# A nanobody against a haloarchaeal receiver domain

The starting design was a nanobody, modelled against a response regulator receiver domain-containing protein from Haloarculaceae. Structures and changes in binding alike were computed, not measured, so each outcome reflects how a model judged the interface.

Starting nanobody: QVQLVESGGGLVQAGGSLRLSCAASGRTSNIRFMGWFRQAPGKEREFVAVVTWSTGSTDYAHSVKGRFTISRDNAKNTVYLQMNSLKPEDTAVYYCAVVQFDDDGKQHVYWGQGTQVTVSS

Target: MAIEVLVVDEEADVLDITETFLDRQDGLSVTSEMDPERAAERIIDGECDAVVSDLTMPDLNGLELCQRVREAGREVPFFLFTGRDETEIDDSPGKECVTGFVRKGTGTEQYETLAENIRNAVA

The two are predicted to dock like this:
């Protein structure tokens, strides 16, 4: 049974790339959402087993998205996947709500890391 | 911003070869990777091959592994796709893509306009 992963980023082409490389990983089934408000609804409604979100999004950033999901009682594994260093959010409200943090690197190896982290968290 | 110019597409008989090129110009800093995707009529765009810009490490879709080779020339900011043993199912528009970080660490993807590859039986 594949793990249903929802990927959230406001840029359609970034979603396409993330889906491309994450779908190549064993045991994952990936869908995407460009609108973080709509993503919150889908997560709260139970439409996924894990969430991968960009941090930097206008209107509702990845930490705020996680907080909203947790406030609604949803404890789904939630990962930030961003080019920013984790220390940049050490003092941010809501950092404690995320399951993990994967920094985007200069190649494609981080998609394997992300998939492994997702599989471990859902298992 | 970065601009991508593809060339090398065309009509070829099954079993033949083509070599695609994609030259990047303009803002070419902070490239994560460059690659090739393709879209056949009525199908979604699919991954073909990728090269990590800093290391030259490569990866391929299963359907092209062993037949296609991606390579790069960092001095020319150019990526190539050598396509051998072409099959009719390789017929598609081939798109070059570049993935780079901006100065704020935000990831962006830019696409070329595509080049048609048609493989006749």
């Amino acid at each position: 049974m594949a793990i249903e992963v929802l990927v959230v980023d406001e840029e359609a082409d970034v979603l396409d790339i993330t889906e491309t490389f994450l779908d190549r990983q064993d045991g994952l089934s990936v869908t995407s959402e460009m609108d973080p408000e709509r993503a919150a609804e889908r997560i709260i409604d139970g439409e996924c087993d894990a969430v991968v979100s960009d941090l930097t999004m206008p209107d509702l950033n990845g930490l705020e998205l996680c907080q909203r999901v947790r406030e609604a009682g949803r404890e789904v594994p939630f990962f930030l996947f961003t080019g920013r260093d984790e220390t940049e959010i050490d003092d941010s409200p809501g950092k404690e709500c995320v399951t993990g943090f994967v920094r985007k690197g200069t190649g494609t190896e981080q998609y394997e890391t992300l998939a492994e982290n997702i599989r471990n968290a859902v298992a | 911003q970065v601009q991508l110019v593809e060339s090398g597409g065309g009509l070829v008989q099954a079993g033949g070869s083509l070599r695609l090129s994609c030259a990047a110009s303009g803002r070419t800093s902070n490239i994560r990777f460059m690659g090739w995707f393709r879209q056949a009529p009525g199908k979604e765009r699919e991954f073909v091959a990728v090269v990590t810009w800093s290391t030259g490490s490569t990866d391929y879709a299963h359907s092209v592994k062993g037949r296609f080779t991606i390579s790069r020339d960092n001095a020319k900011n150019t990526v190539y796709l050598q396509m051998n043993s072409l099959k009719p199912e390789d017929t598609a528009v081939y798109y070059c893509a570049v993935v780079q970080f901006d100065d704020d660490g935000k990831q962006h993807v830019y696409w070329g306009q595509g080049t048609q590859v048609t493989v006749s039986s």

Numbering runs sequentially along each chain and follows no antibody scheme.

The nanobody lay across a target helix, with its F33, F37, F47, V50, V109 and W111 spread over the surface formed by the target's D13, V14, I17, T20 and F21. At one edge, the binder's D59 and Y60 held target R24. CDR1 met the target loop running from K104 to G107, and CDR3 reached an acidic patch around target E10. Each variant was built on, and compared with, the working design, meaning the best one up to that point.

## The acidic patch and the helix

The first mutation was K106R, in CDR3. The binder's lysine formed salt bridges with target D9, E10 and D54 and a hydrogen bond to the backbone of T56. The exchange was predicted to be neutral. Arginine kept the bridge to E10 and lay against E10 and T56, giving up the other polar contacts. A long, positively charged side chain apparently sufficed here, but the working design kept its lysine.

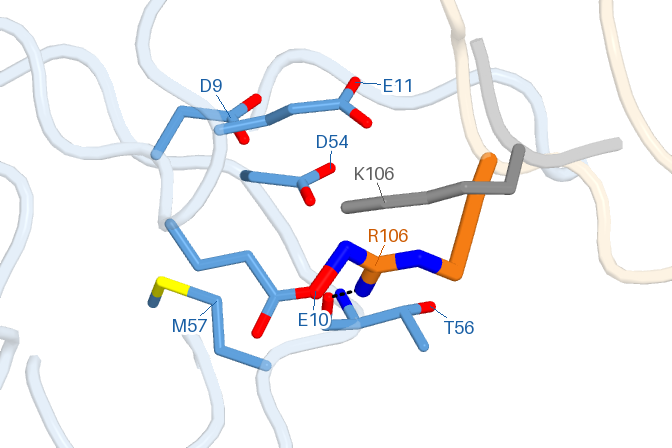
K106R beside target D9, E10, D54 and T56, with the old side chain in gray, the new one in orange and target residues in blue. Each close-up shows one of several predicted models, with close polar atoms joined by dashes; the description keeps to bonds found in a majority of the models.

V109N changed a CDR3 valine that rested on D13, V14 and I17 of the target helix. It was computed to be unfavorable. Asparagine hydrogen-bonded to the backbone of D13 and still touched V14, but no longer reached I17, and binder Q107 came away from target K104. The new hydrogen bond probably could not repay the loss of nonpolar contact.

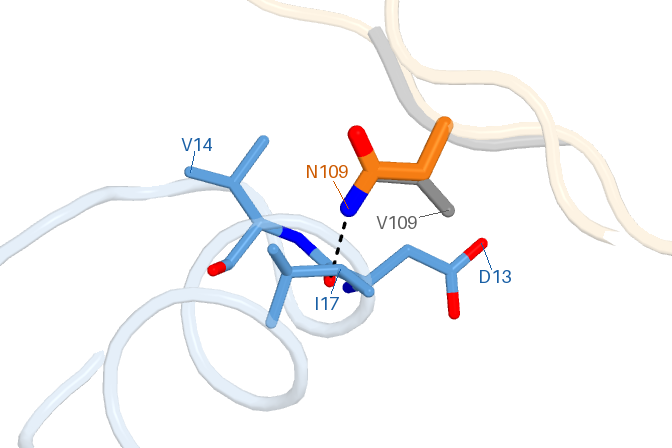
V109N next to target D13, V14 and I17.

## Around the target's K104 loop

In CDR2, T52K replaced a threonine that sat against target G107. The prediction was that this would be deleterious. Lysine moved its contact to target T108, touching it and forming a hydrogen bond. A short side chain may simply fit better so close to the loop, though the contacts alone did not settle this.

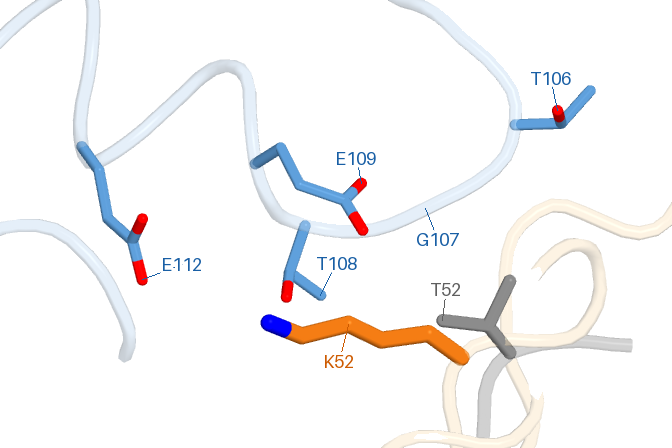
T52K near the target stretch from T106 to E109, and E112.

R32Y altered a CDR1 arginine that hydrogen-bonded to the backbone of target G105 and G107 and leaned on T106. This one came out as neutral in the prediction. Tyrosine kept the bond to G105, added one to target Q110 and lay against K104 and G105. Nearby, binder F33 traded target I17 and F21 for Y111. Gains and losses seem to have balanced, and the arginine stayed.

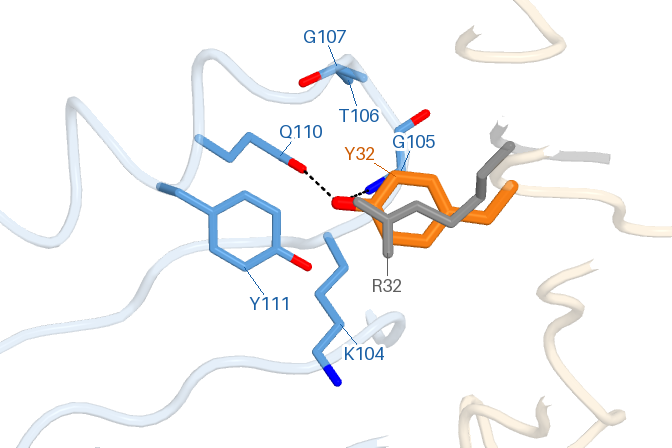
R32Y with target K104 to G107, Q110 and Y111.

## The helix face and the CDR3 loop

V109Y returned to the binder valine on target D13, V14 and I17. It was predicted to be strongly deleterious. The model could not place the nanobody with confidence, leaving no new contacts to interpret. A plausible reading is that the ring was too large for the space against the helix.

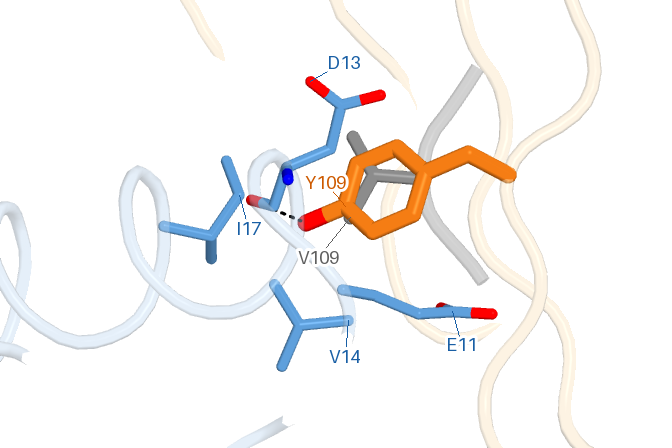
V109Y with target E11, D13, V14 and I17.

V50D/K106H changed both the CDR2 valine touching target F21 and the lysine in the acidic patch. Together they were computed to be highly unfavorable, and no reliable complex emerged. Aspartate put a charge beside an aromatic ring, while histidine is shorter than lysine and mostly uncharged. Either could have been responsible, and this variant could not separate them.

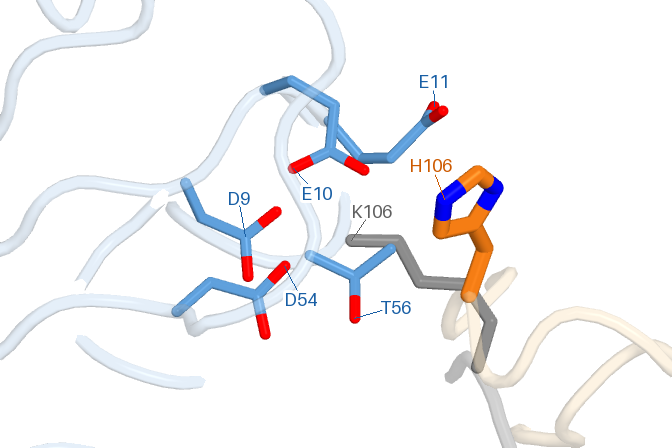
K106H, from the paired variant, among target D9, E10, E11, D54 and T56.

D104F concerned a CDR3 aspartate that only grazed target R84. Predicted binding was essentially unchanged, and the mutation was not kept. Phenylalanine was just as marginal a neighbor to R84. Indifference to such different chemistry suggested that this side chain lay largely outside the interface.

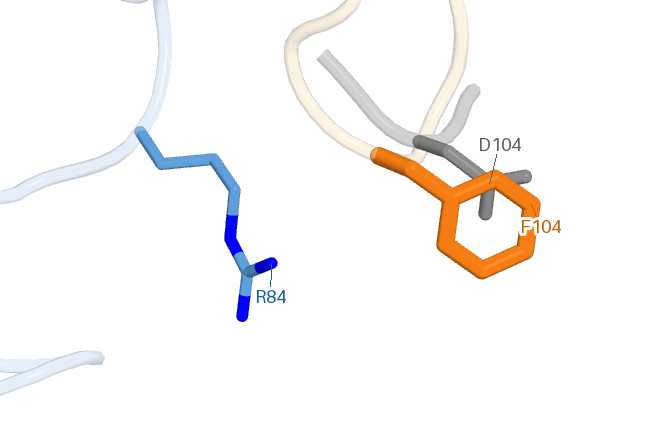
D104F near target R84.

H108K replaced the CDR3 histidine that hydrogen-bonded to target E11. This mutation was predicted to be beneficial, and it entered the working design. Lysine formed a salt bridge with E11, and binder K106 settled against target T56, although binder W111 lost its packing on D13. A full positive charge probably suited this acidic edge better than histidine did.

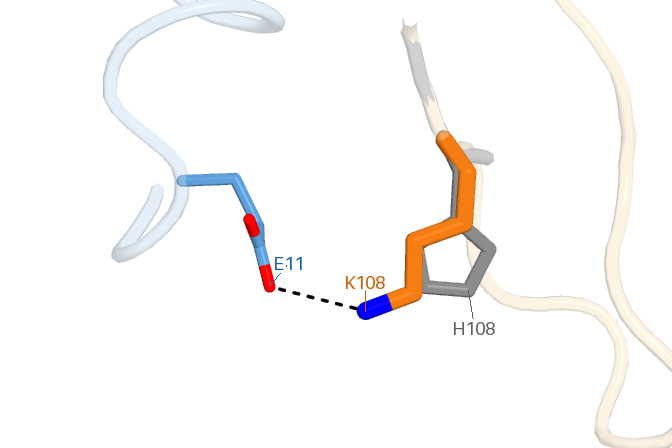
H108K beside target E11.

## Between the helix and the loop

F33R changed the CDR1 phenylalanine that spanned I17 and F21 on the target helix and G107 and T108 across from it. The computed effect was severely unfavorable, with no trustworthy binding arrangement. Arginine would have brought a charge into a largely nonpolar site and removed the ring that filled it, which may explain the result.

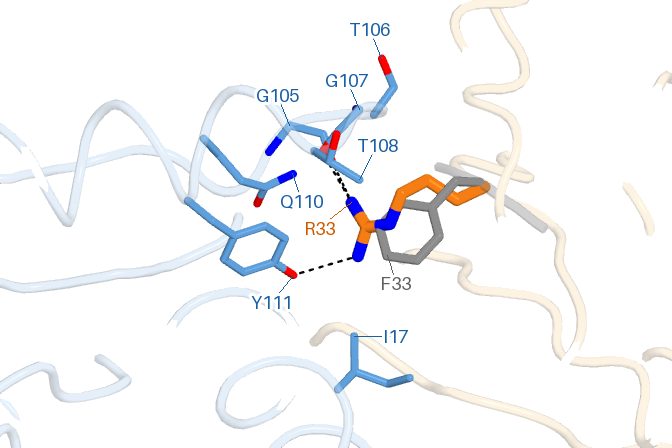
F33R with target I17, G105 to T108, Q110 and Y111.

F33W put a larger ring in place of that same phenylalanine. It was predicted to be deleterious. Tryptophan kept target I17, F21 and G107 but lost T108. Binder R32 lost its hydrogen bond to target G107, and binder W111 took over from V99 in touching I17. In these surroundings, the extra bulk appeared to unsettle its neighbors.

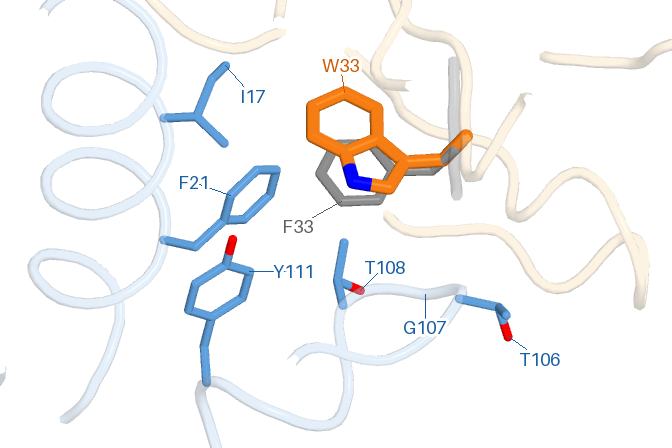
F33W among target I17, F21, T106 to T108 and Y111.

## Where CDR3 and CDR1 met the target loops

K106R/Q107L combined changes to the binder's lysine in the acidic patch and the adjacent glutamine, which lay against target V14 and K104. The pair was computed to be unfavorable. Arginine held on to target T56 but made none of the lysine's salt bridges, while leucine kept the glutamine's contacts. The lost charge pairing may have mattered, but K106R alone had been neutral in the starting design, so it could not simply take the blame.

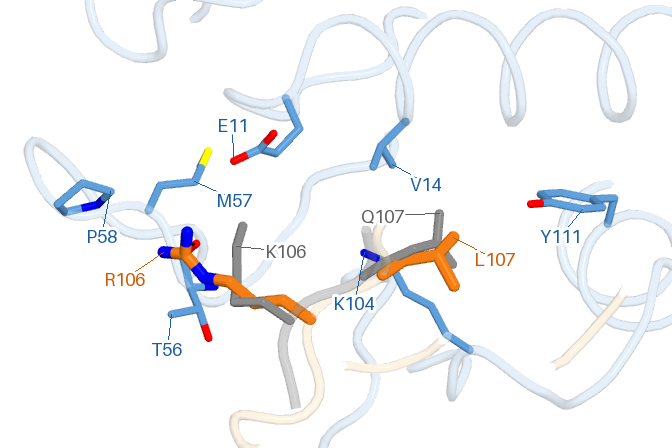
K106R/Q107L with target E11, V14, T56, K104 and Y111.

I31R changed a CDR1 isoleucine that had no consistent contact with the target. The model predicted it to be beneficial, and the working design now carried I31R/H108K. Arginine reached target T106, though it also came near the like charge of target R103. Binder R32 lost its bond to G107, and binder K106 its bridge to D9. The longer side chain may have helped by extending the interface, but these mixed changes did not fully explain the gain.

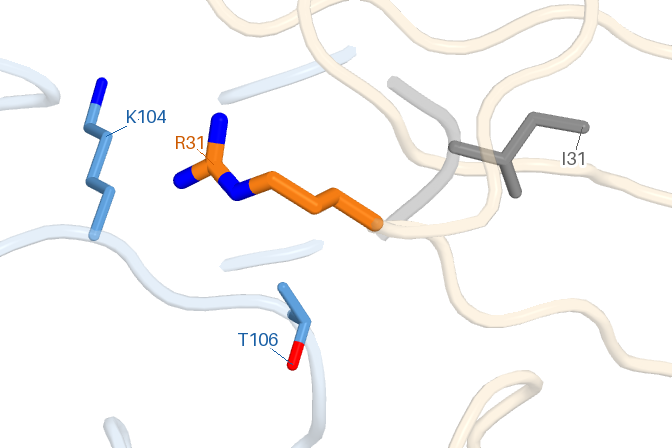
I31R next to target K104 and T106.

F33W/F101I changed a pair of the binder's phenylalanines. F33 at this point touched target I17, F21, G107, T108 and Y111, while F101, in CDR3, rested on G83 and K104. The combination was computed to be favorable and was carried forward. Tryptophan now retained T108, added T106 and hydrogen-bonded to the backbone of G107, though it no longer touched Y111. Isoleucine kept its predecessor's partners. Binder R31 gained a bond to the backbone of target G83 and binder T52 reached T106, while binder V50 left F21.

Since F33W alone had been deleterious, context evidently mattered. The smaller residue at 101 may have let the tryptophan settle, but R31 had also arrived in the meantime, and F101I was never tried alone. Neither mutation could be credited by itself.

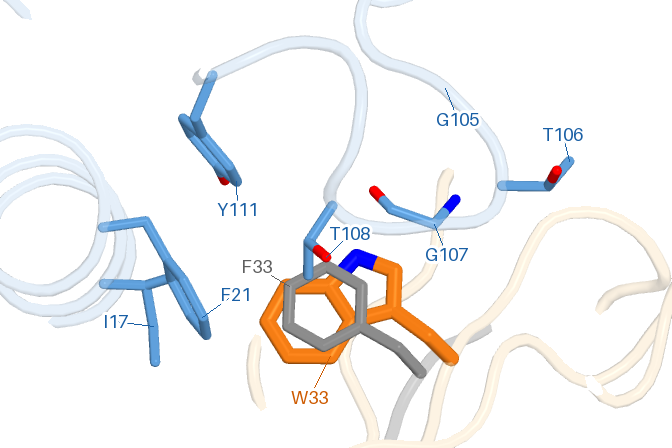
F33W, from the paired variant, with target I17, F21, G105 to T108 and Y111.

## Along CDR3

V109I added a methylene group to the binder valine on target D13, V14 and I17. Even this modest change was predicted to be deleterious. Isoleucine kept D13 and I17 but lost V14, and binder R31 lost its bonds to the backbone of target G83 and K104. A new bond from the backbone of binder D104 to target T56 did not compensate. Taken with asparagine and tyrosine, this suggested a site that needed both valine's size and its nonpolar character.

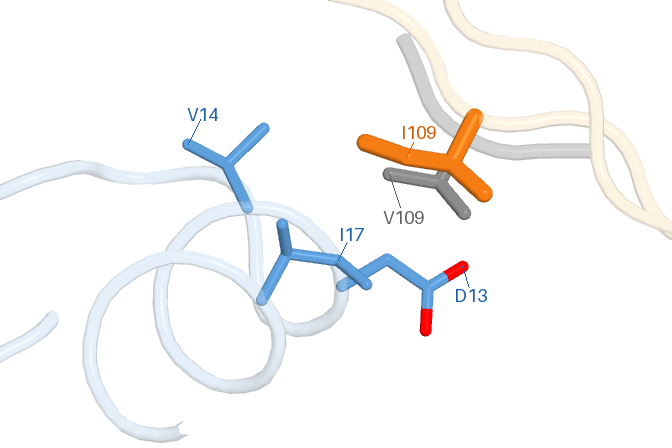
V109I against target D13, V14 and I17.

V99F/K106R altered a CDR3 valine touching target I17 and the lysine, which by now bridged to E10 and held T56. The outcome was computed to be unfavorable. Phenylalanine still touched I17, and arginine bridged to both E10 and E11 but lost the hydrogen bond to T56. Among other shifts, binder W33 lost its bond to target G107. Crowding by the new ring was one possible cause, although its effect was not isolated.

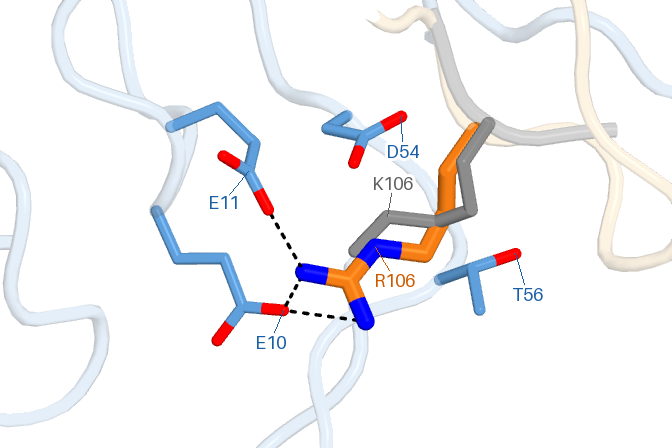
K106R, from the variant that also carried V99F, with target E10, E11, D54 and T56.

D103E lengthened a CDR3 aspartate that made no lasting contact with the target. It was predicted to be neutral and was not adopted. Glutamate found no partner either, as might be expected of a conservative change away from the binding surface.

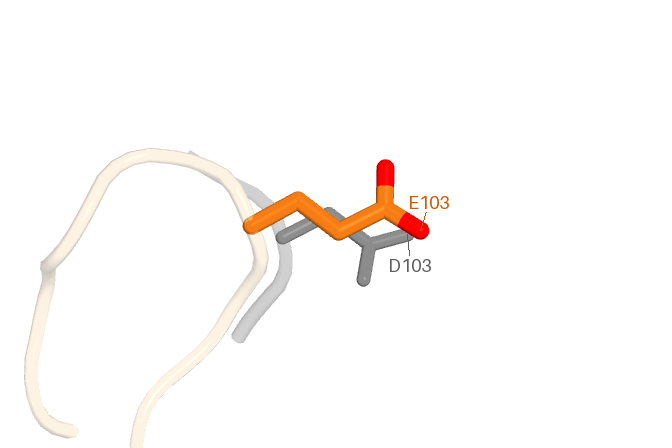
D103E, with no target residue close enough to be drawn.

K106T exchanged the binder lysine that engaged target E10 and T56 for a short, uncharged residue. The calculation found this unfavorable. Threonine made no stable contact with the target, and binder T52 also slipped off target T106. Reach and positive charge, which lysine and arginine share, were probably what the patch required.

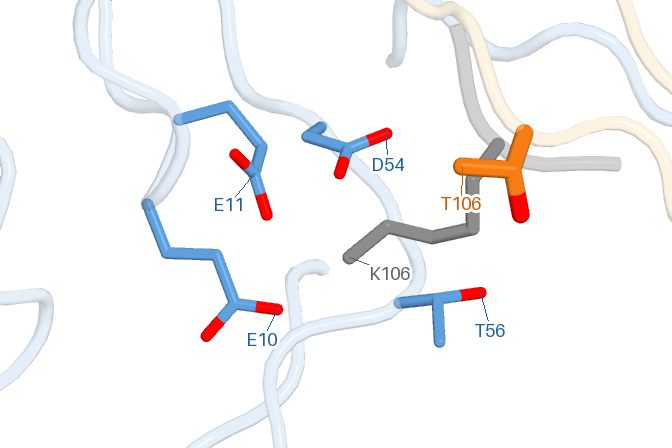
K106T near target E10, E11, D54 and T56.

Q107L, this time alone, replaced the binder glutamine lying against target V14 and K104. It was predicted to be strongly deleterious. Leucine touched the same residues, so the contacts did not account for so large a loss. The glutamine's polar amide may have suited the neighboring lysine or supported the shape of CDR3. The result also raised the possibility that leucine had contributed to the earlier loss with K106R/Q107L.

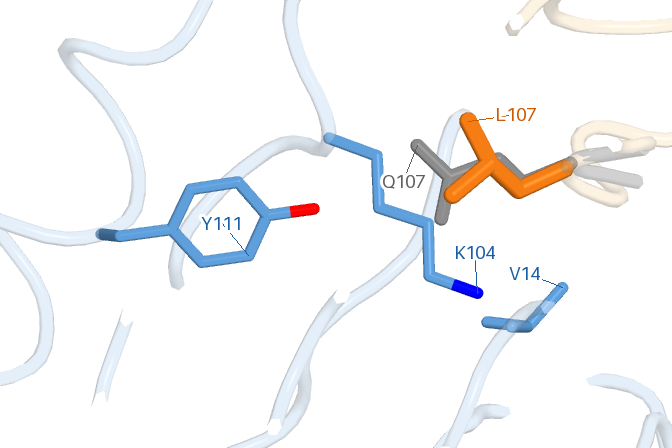
Q107L with target V14, K104 and Y111.

## What this target wanted from a binder

The best design carried I31R/F33W/F101I/H108K. Its modelled interface was confident, and it was predicted to bind far better than the starting nanobody.

Best design: QVQLVESGGGLVQAGGSLRLSCAASGRTSNRRWMGWFRQAPGKEREFVAVVTWSTGSTDYAHSVKGRFTISRDNAKNTVYLQMNSLKPEDTAVYYCAVVQIDDDGKQKVYWGQGTQVTVSS

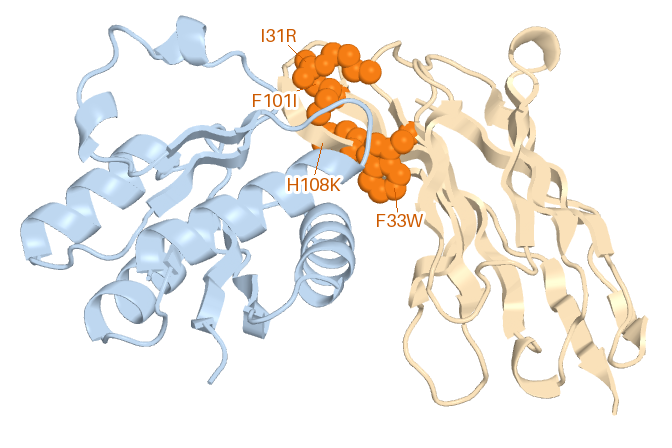
The whole final complex, with the target in pale blue, the binder in pale orange and the side chains that differ from the start as orange spheres.

The predictions favored nonpolar cover for the target helix around V14, I17 and F21. That meant an aromatic residue at binder position 33 and valine at 109, with F37, F47, V99 and W111 alongside. Tryptophan at 33 was favored only in the company of R31 and I101. Binder D59 and Y60 held target R24 at both start and finish, but were never varied.

At the target's acidic E10 and E11, the predictions favored long, positive side chains, with lysine at binder positions 106 and 108. Arginine at 106 was tolerated alone but brought no gain. Around the target's K104 loop, they favored arginine at binder position 31, a compact threonine at 52 and glutamine at 107. Position 32 accepted either arginine or tyrosine, and the changes tried at 103 and 104 made little difference.

The predictions argued against arginine at binder position 33, a larger or polar residue at 109, lysine at 52, a short uncharged residue at 106 and leucine at 107. V50D and V99F appeared only in unfavorable pairs, so they remained suspect without being individually ruled out.